# Fitting a helical minibinder to a DUF2147 domain

A site that places greasy side chains beside charged ones poses a double problem. A binder has to cover the hydrocarbon closely enough to displace water, while leaving each nearby charge either solvated or paired. The site here, formed mostly by strands and loops of a DUF2147 domain-containing protein from Alphaproteobacteria, was of this kind, and the binder was a helical protein of 93 residues.

Target sequence: MISRIAIGLAVALAAPTPALAGQYGVFRNPSGSVHVRLADCGKQLCGTIVKADAKARADAARAGQTKLIGLQLFRNLLPVATEKGAPRRWEGQVYIPDKDRTVSGSAELNGRTLTVKGCLLGDALCKAQDWVRVG

Starting binder: NLLEEIVREIFSEESRRHLDRYAEEDPIFRELYERFLRAVEEGDLEELKRVLAELFERAKELVDEGDFLKAINFVLLYEITAAAIAEAEEALN

The target offered nonpolar I96, L120, L121 and L125 next to a charged run of D98, K99, D100 and R101. Binder helix 4 lay against target L121 and L125, while helix 5 reached from the leucines to the charges.

Every structure and binding verdict here came from computation, with nothing measured. Each candidate was made from the best design so far, called the baseline, and compared with it. All substitutions were in the binder.

## Candidate 1: V63Y+E79Y

V63, on helix 4, rested against target L125. E79, on helix 5, formed a salt bridge with target R101 and touched L121. Introducing V63Y+E79Y gave a large decline in predicted binding.

The variant could not be placed confidently on the target, leaving no new contacts to read. The tyrosine rings may have crowded the interface, but neither could be blamed individually.

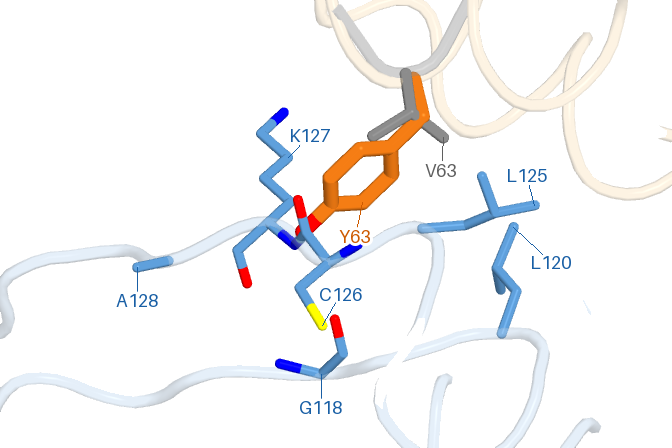
V63Y laid onto the earlier pose near target L125, C126 and K127, with the old side chain gray, the new one orange and target residues blue. Throughout, dashed lines are the polar contacts of just the one model drawn; the description keeps to bonds found in a majority of the models.

## Candidate 2: H18R

H18, on helix 2, only grazed target K99. The H18R variant's affinity was estimated to be higher than that of the baseline.

R18 formed a hydrogen bond to the backbone of target K99. Arginine is long and ends in hydrogen-bond donors, so it probably reached an acceptor that histidine could not. H18R was carried forward.

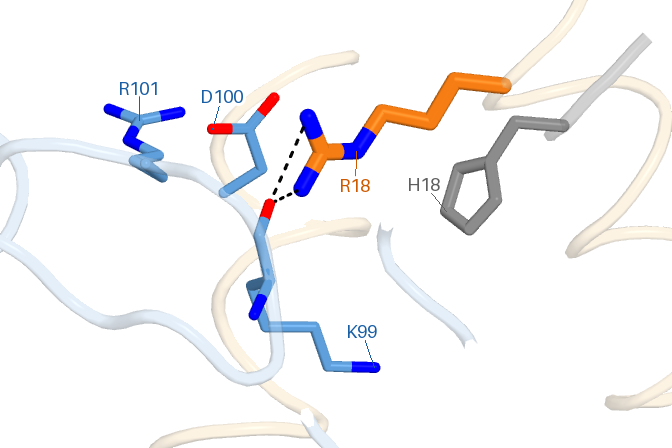
H18R beside target K99, D100 and R101.

## Candidate 3: V63I+L69F

V63 contacted target L125, and L69, on helix 5, lay against target D98 and K99. What V63I+L69F did to modelled binding was reduce it sharply.

I63 still met target L125, but F69 traded leucine's partners for target I96, which binder F68 no longer touched. The new ring may have displaced its neighbour, although the extra bulk at position 63 could also have contributed.

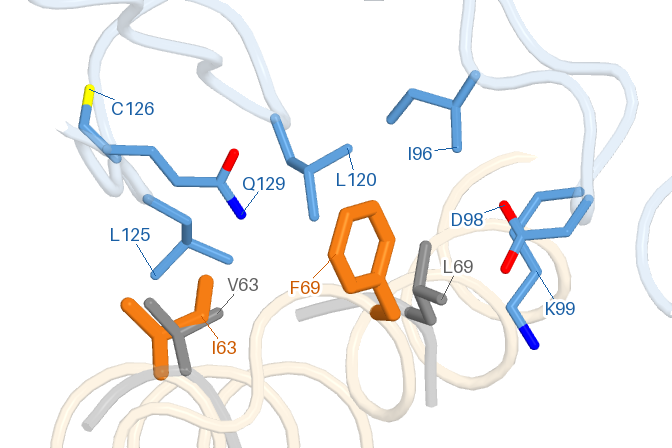
V63I+L69F with target I96, D98, K99 and L125.

## Candidate 4: R18I+I72E

R18 held its hydrogen bond to the target K99 backbone, and I72, on helix 5, sat against target K99 and L120. When R18I+I72E was made, predicted binding went down.

I18 had no stable partner. E72 touched target L120 and formed a salt bridge with R101, while binder E79 lost its own and L69 left target D98. New contacts elsewhere, with target V103, C126 and K127, did not compensate. Losing the arginine or putting a charge beside a leucine could each have been costly.

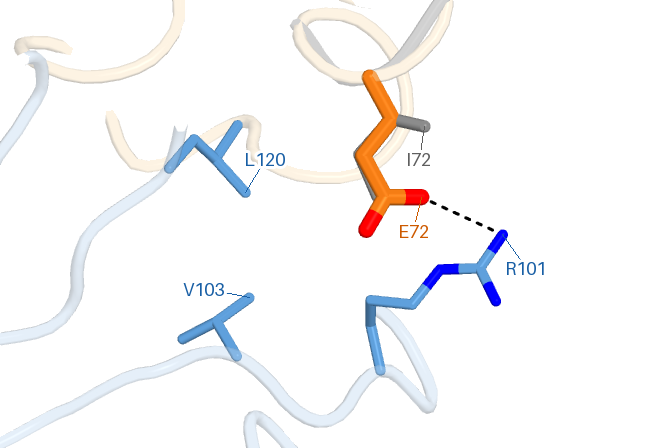
I72E near target R101, V103 and L120, with the old binder laid onto the new pose.

## Candidate 5: R18K+A59L

R18 bonded to the target K99 backbone, while A59, on helix 4, scarcely reached target L125. With R18K+A59L in place, binding was expected to stay level with the baseline.

K18 only brushed target K99 and D100, and L59 settled against target L121. Binder N73 gained a hydrogen bond to target K99, but F68 lost target I96 and V75 lost target L121. Gains and losses may have cancelled, and neither substitution was kept.

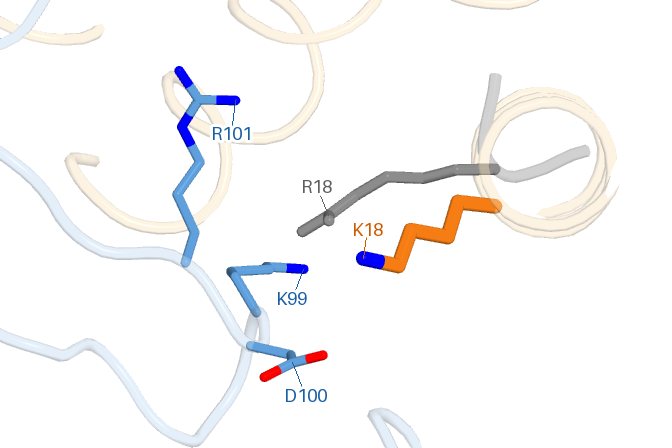
R18K beside target K99, D100 and R101.

## Candidate 6: F68D+V75L

On helix 5, F68 nestled among target I96, G118, C119, L120 and K127, and V75 met target L120 and L121. For predicted binding, F68D+V75L was severely detrimental.

No reliable complex emerged. A small carboxylate is a poor replacement for a broad aromatic surface and is costly to bury, making F68D the likelier cause, though V75L was not tested separately.

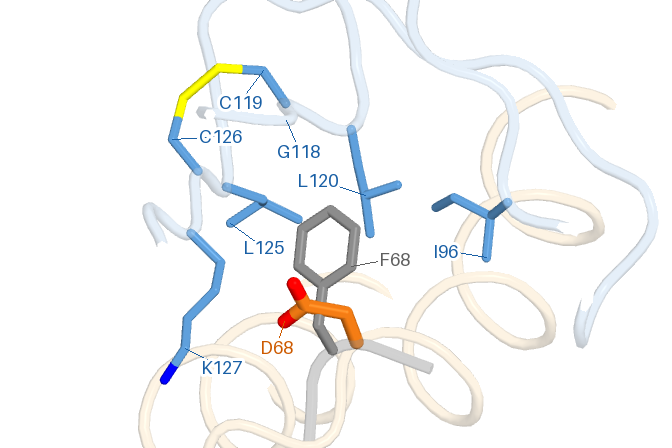
F68D laid onto the earlier pose among target I96, G118, C119, L120 and K127.

## Candidate 7: V63E

V63 presented its small, branched side chain to target L125. Introducing V63E brought a steep decline in computed binding.

The binder's position became uncertain, and here a single substitution was responsible. Glutamate would have to shed water to lie against leucine, with no opposite charge from that partner in return, so the position probably needed to stay nonpolar.

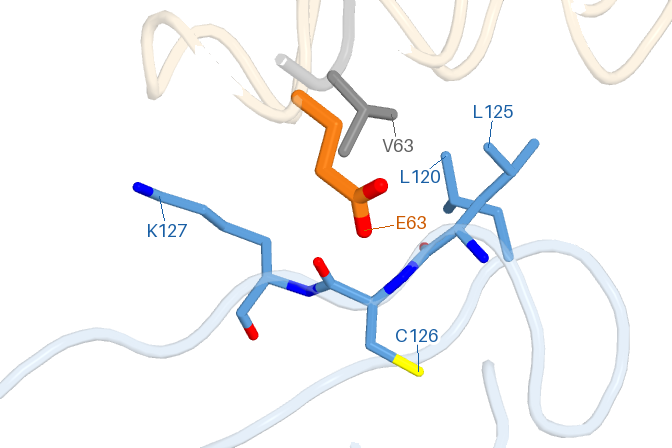
V63E near target L120, L125, C126 and K127.

## Candidate 8: L69H

L69 leaned on target D98 and K99. The L69H variant's affinity was estimated to be lower than the baseline's.

H69 stayed against target K99 and added a hydrogen bond to D98. An exposed hydrogen bond often gains little, because it replaces bonds to water. Leucine may have been the better partner for the hydrocarbon stretch of the lysine side chain.

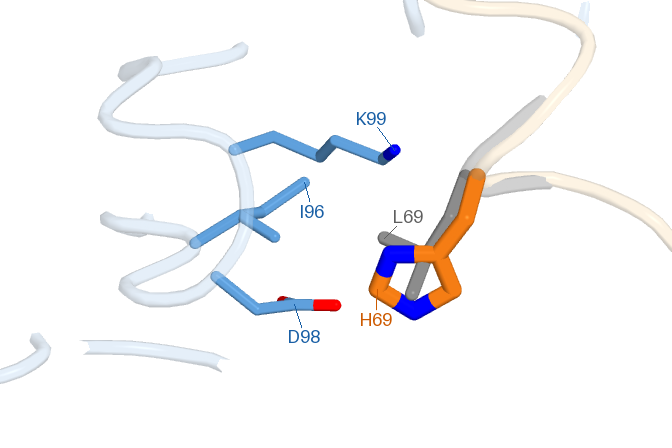
L69H with target I96, D98 and K99.

## Candidate 9: Y78R+E79Q

Y78 and E79, neighbours on helix 5, both touched target L121, and E79 also paired with target R101. The predicted effect of Y78R+E79Q was to reduce binding greatly.

The model gave no trustworthy arrangement. Together the substitutions removed an aromatic cover from a leucine and made the binder more positive near an arginine, and either change could have hurt.

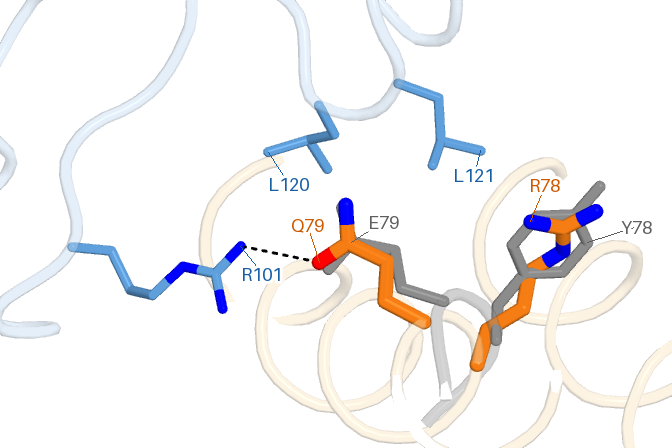
Y78R+E79Q near target R101, L120 and L121.

## Candidate 10: F56I+L76D

F56, on helix 4, spanned target L121 and L125, while L76, on helix 5, lay along target R101. When F56I+L76D was made, modelled binding stayed put.

The smaller I56 retained only target L121. D76 added a salt bridge to target R101, and binder R18 lost its backbone hydrogen bond. The new charge pair may have offset those losses. The baseline remained the H18R design.

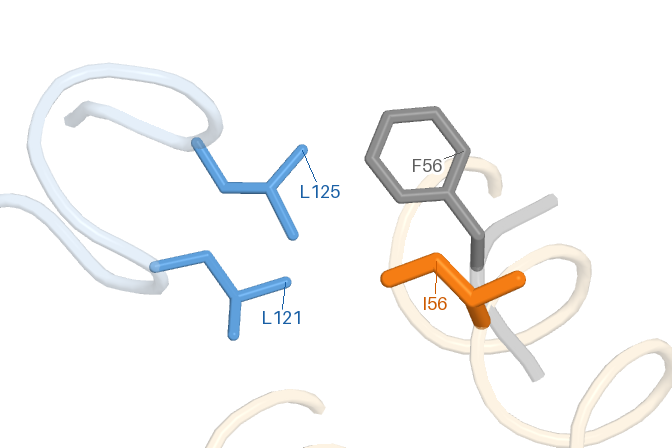
F56I beside target L121 and L125.

## Candidate 11: L69H+E79M

L69 adjoined target D98 and K99, and E79 engaged target R101 and L121. Once L69H+E79M was considered, binding was expected to decrease steeply relative to the baseline.

No bound orientation was convincing. Since L69H alone had done less damage, E79M appeared to add to the loss, perhaps because methionine offered no negative charge near target R101.

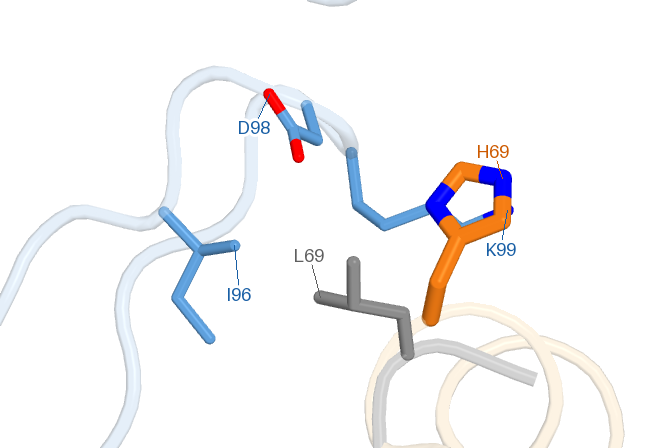
L69H laid onto the earlier pose beside target I96, D98 and K99.

## Candidate 12: L69F

This candidate changed only L69, the partner of target D98 and K99. For computed binding, L69F was detrimental.

F69 again moved to target I96 while binder F68 lost it, and a new salt bridge from R18 to target D100 did not rescue the design. The ring probably fitted leucine's place poorly. The larger loss in candidate 3 suggested that V63I had carried its own cost there.

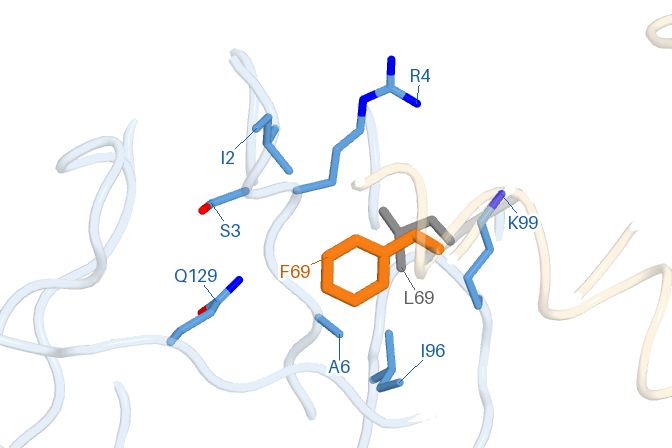
L69F with target residues including I96, K99 and Q129.

## Candidate 13: I10V+L76M

I10, on helix 1, had no consistent contact with the target, and L76 rested on target R101. Introducing I10V+L76M gave an improvement in predicted binding.

V10 likewise had no steady partner, and M76 only skimmed target R101, so the contacts did not explain the gain. Both substitutions entered the baseline alongside H18R, with the credit unassigned.

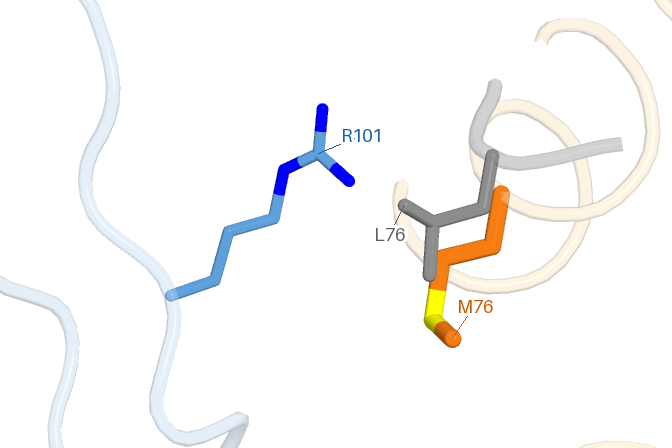
L76M beside target R101.

## Candidate 14: I72M

In the new baseline, I72 touched target K99, R101 and L120. The I72M variant's affinity was estimated to be close to the baseline's.

M72 kept those partners and added target I96. However, binder E79 lost its salt bridge, and R18 came near the like charge of target R101. The position seemed to tolerate a flexible nonpolar chain, but I72M was not adopted.

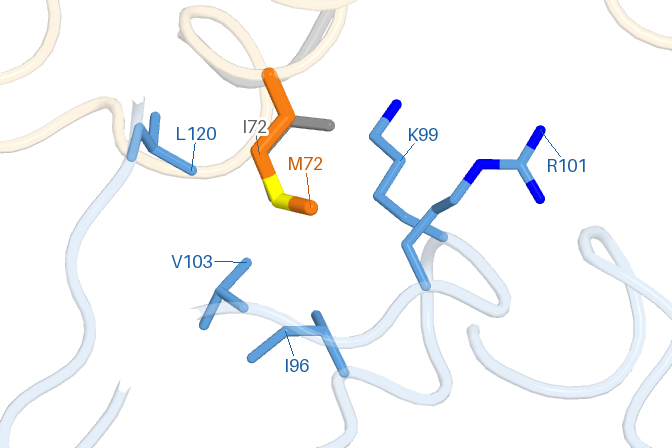
I72M among target I96, K99, R101, V103 and L120.

## Candidate 15: R18Y+E79W

R18 donated a hydrogen bond to the target K99 backbone, and E79 paired with target R101 while touching L121. What R18Y+E79W did to predicted binding was cut it heavily.

Y18 made only glancing contact with target K99 and R101. W79 kept target L121 without the salt bridge, and binder I72 lost target R101. The aromatic rings were probably poor replacements for charges facing this polar stretch, though their separate effects were unknown.

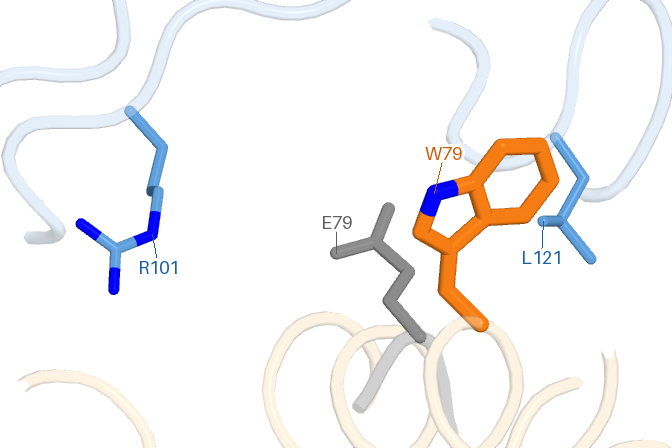
E79W near target R101 and L121.

## Candidate 16: N73D+N93Q

N73, on helix 5, lightly touched target K99, while N93, at the binder's C terminus, made no lasting contact. With N73D+N93Q in place, binding was expected to increase relative to the baseline.

D73 formed a salt bridge with target K99, and binder R18 gained one with target D100, although I72 left target R101. Aspartate supplies charge in nearly the shape of asparagine. With Q93 still unengaged, N73D was the more plausible contributor, but it was not isolated. Both were carried forward.

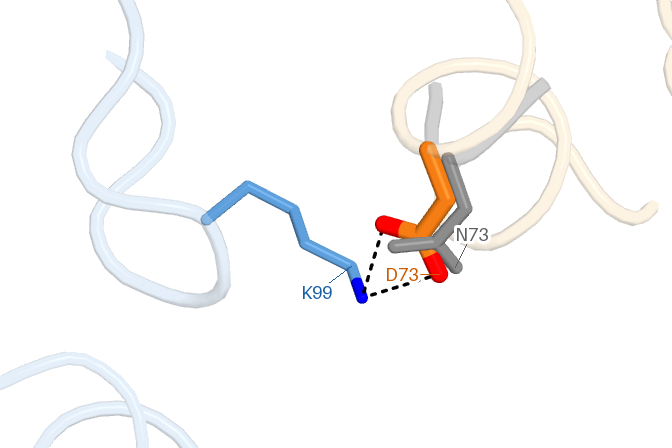
N73D beside target K99.

## Candidate 17: R21W+L69I

R21, on helix 2, just reached target R62, and L69 lay against target D98 and K99. For modelled binding, R21W+L69I was neutral.

W21 remained at the fringe of target R62. I69 kept target K99 but not D98, and binder I72 gained target I96. Isoleucine probably preserved enough of leucine's size and character to stand in for it. The baseline was unchanged.

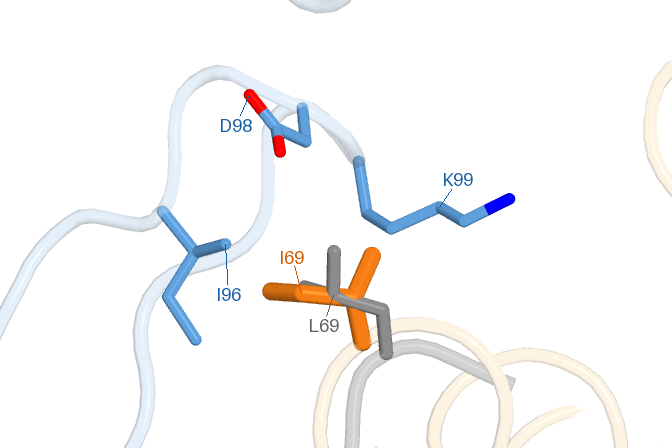
L69I with target I96, D98 and K99.

## Candidate 18: L69G

L69 covered part of target D98 and K99 with its side chain. Introducing L69G produced a decline in predicted binding.

G69 hardly reached target K99, and contact with target I96 passed from binder F68 to I72. Glycine offers almost no packing surface and tends to loosen helices, either of which could account for the loss.

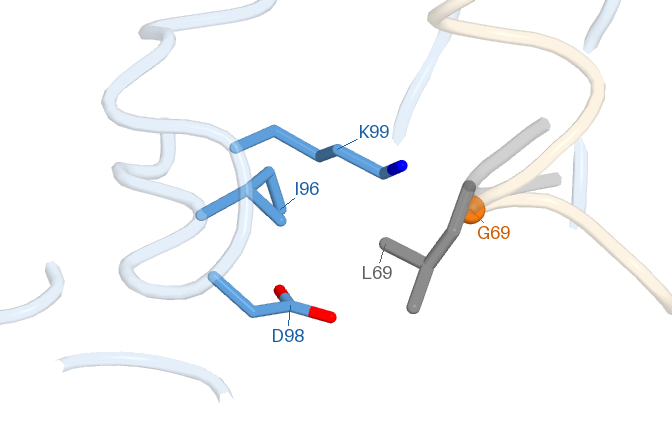
L69G near target I96, D98 and K99.

## Candidate 19: F68W+A71F

F68 sat among target I96, G118, C119, L120 and K127, and A71, a helical turn away, grazed target L120. The F68W+A71F variant's affinity was estimated to be far lower than the baseline's.

The complex could not be modelled with confidence. Enlarging both side chains probably overfilled the space near target L120, though either alone might have behaved differently.

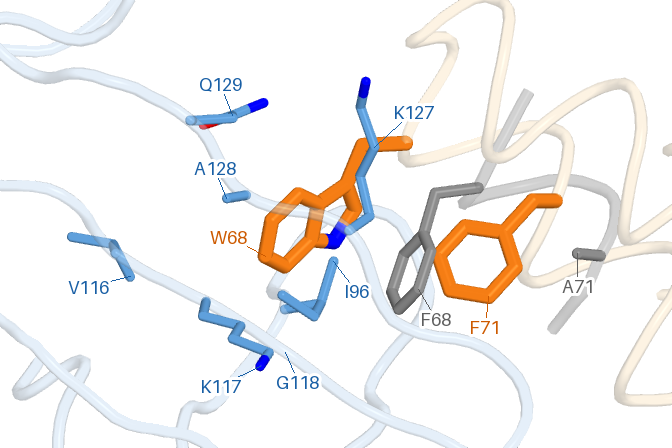
F68W+A71F with target residues including I96, G118 and K127.

## The resulting design: I10V+H18R+N73D+L76M+N93Q

Candidate 16 was the best design overall. Its interface was confidently modelled, and it was predicted to bind far better than the starting binder.

Final binder: NLLEEIVREVFSEESRRRLDRYAEEDPIFRELYERFLRAVEEGDLEELKRVLAELFERAKELVDEGDFLKAIDFVMLYEITAAAIAEAEEALQ

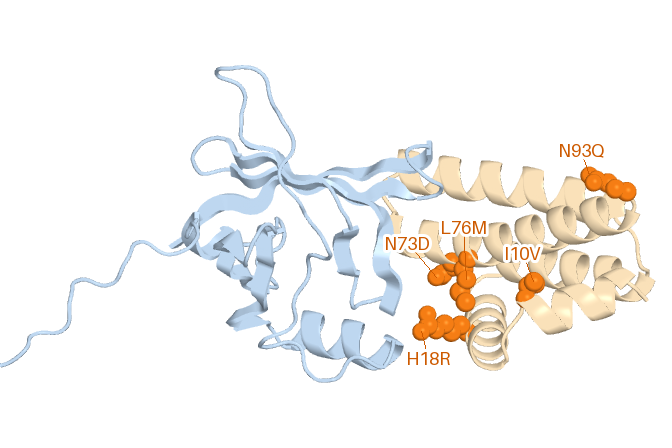
The whole final complex, with the target pale blue, the binder pale orange and side chains that differ from the start as orange spheres.

## What this target wanted from a binder

The predictions favored a closely fitted nonpolar core. Binder F68 lay among target I96, G118, C119, L120 and K127, while binder I72, V75 and Y78 together covered target L120 and L121. From helix 4, F56, K60 and V63 met target L125. The preferred residues were phenylalanine at 68, compact valine at 63 and a medium aliphatic chain at 69, with isoleucine or methionine at 72.

Around that core, the predictions favored complementary charges: binder R18 with target D100, D73 with target K99, and E79 with target R101. H18R was the only gain traced to a single substitution. Every candidate that replaced E79 fared much worse, but each carried another change, and I72M lost that salt bridge without a clear penalty.

The predictions argued against glutamate at binder position 63, against a ring or glycine at 69, and against paired changes that put charge or extra bulk around 68. A new hydrogen bond or salt bridge did not by itself ensure better predicted binding. The candidates that advanced left the core side chains in place and changed residues outside it.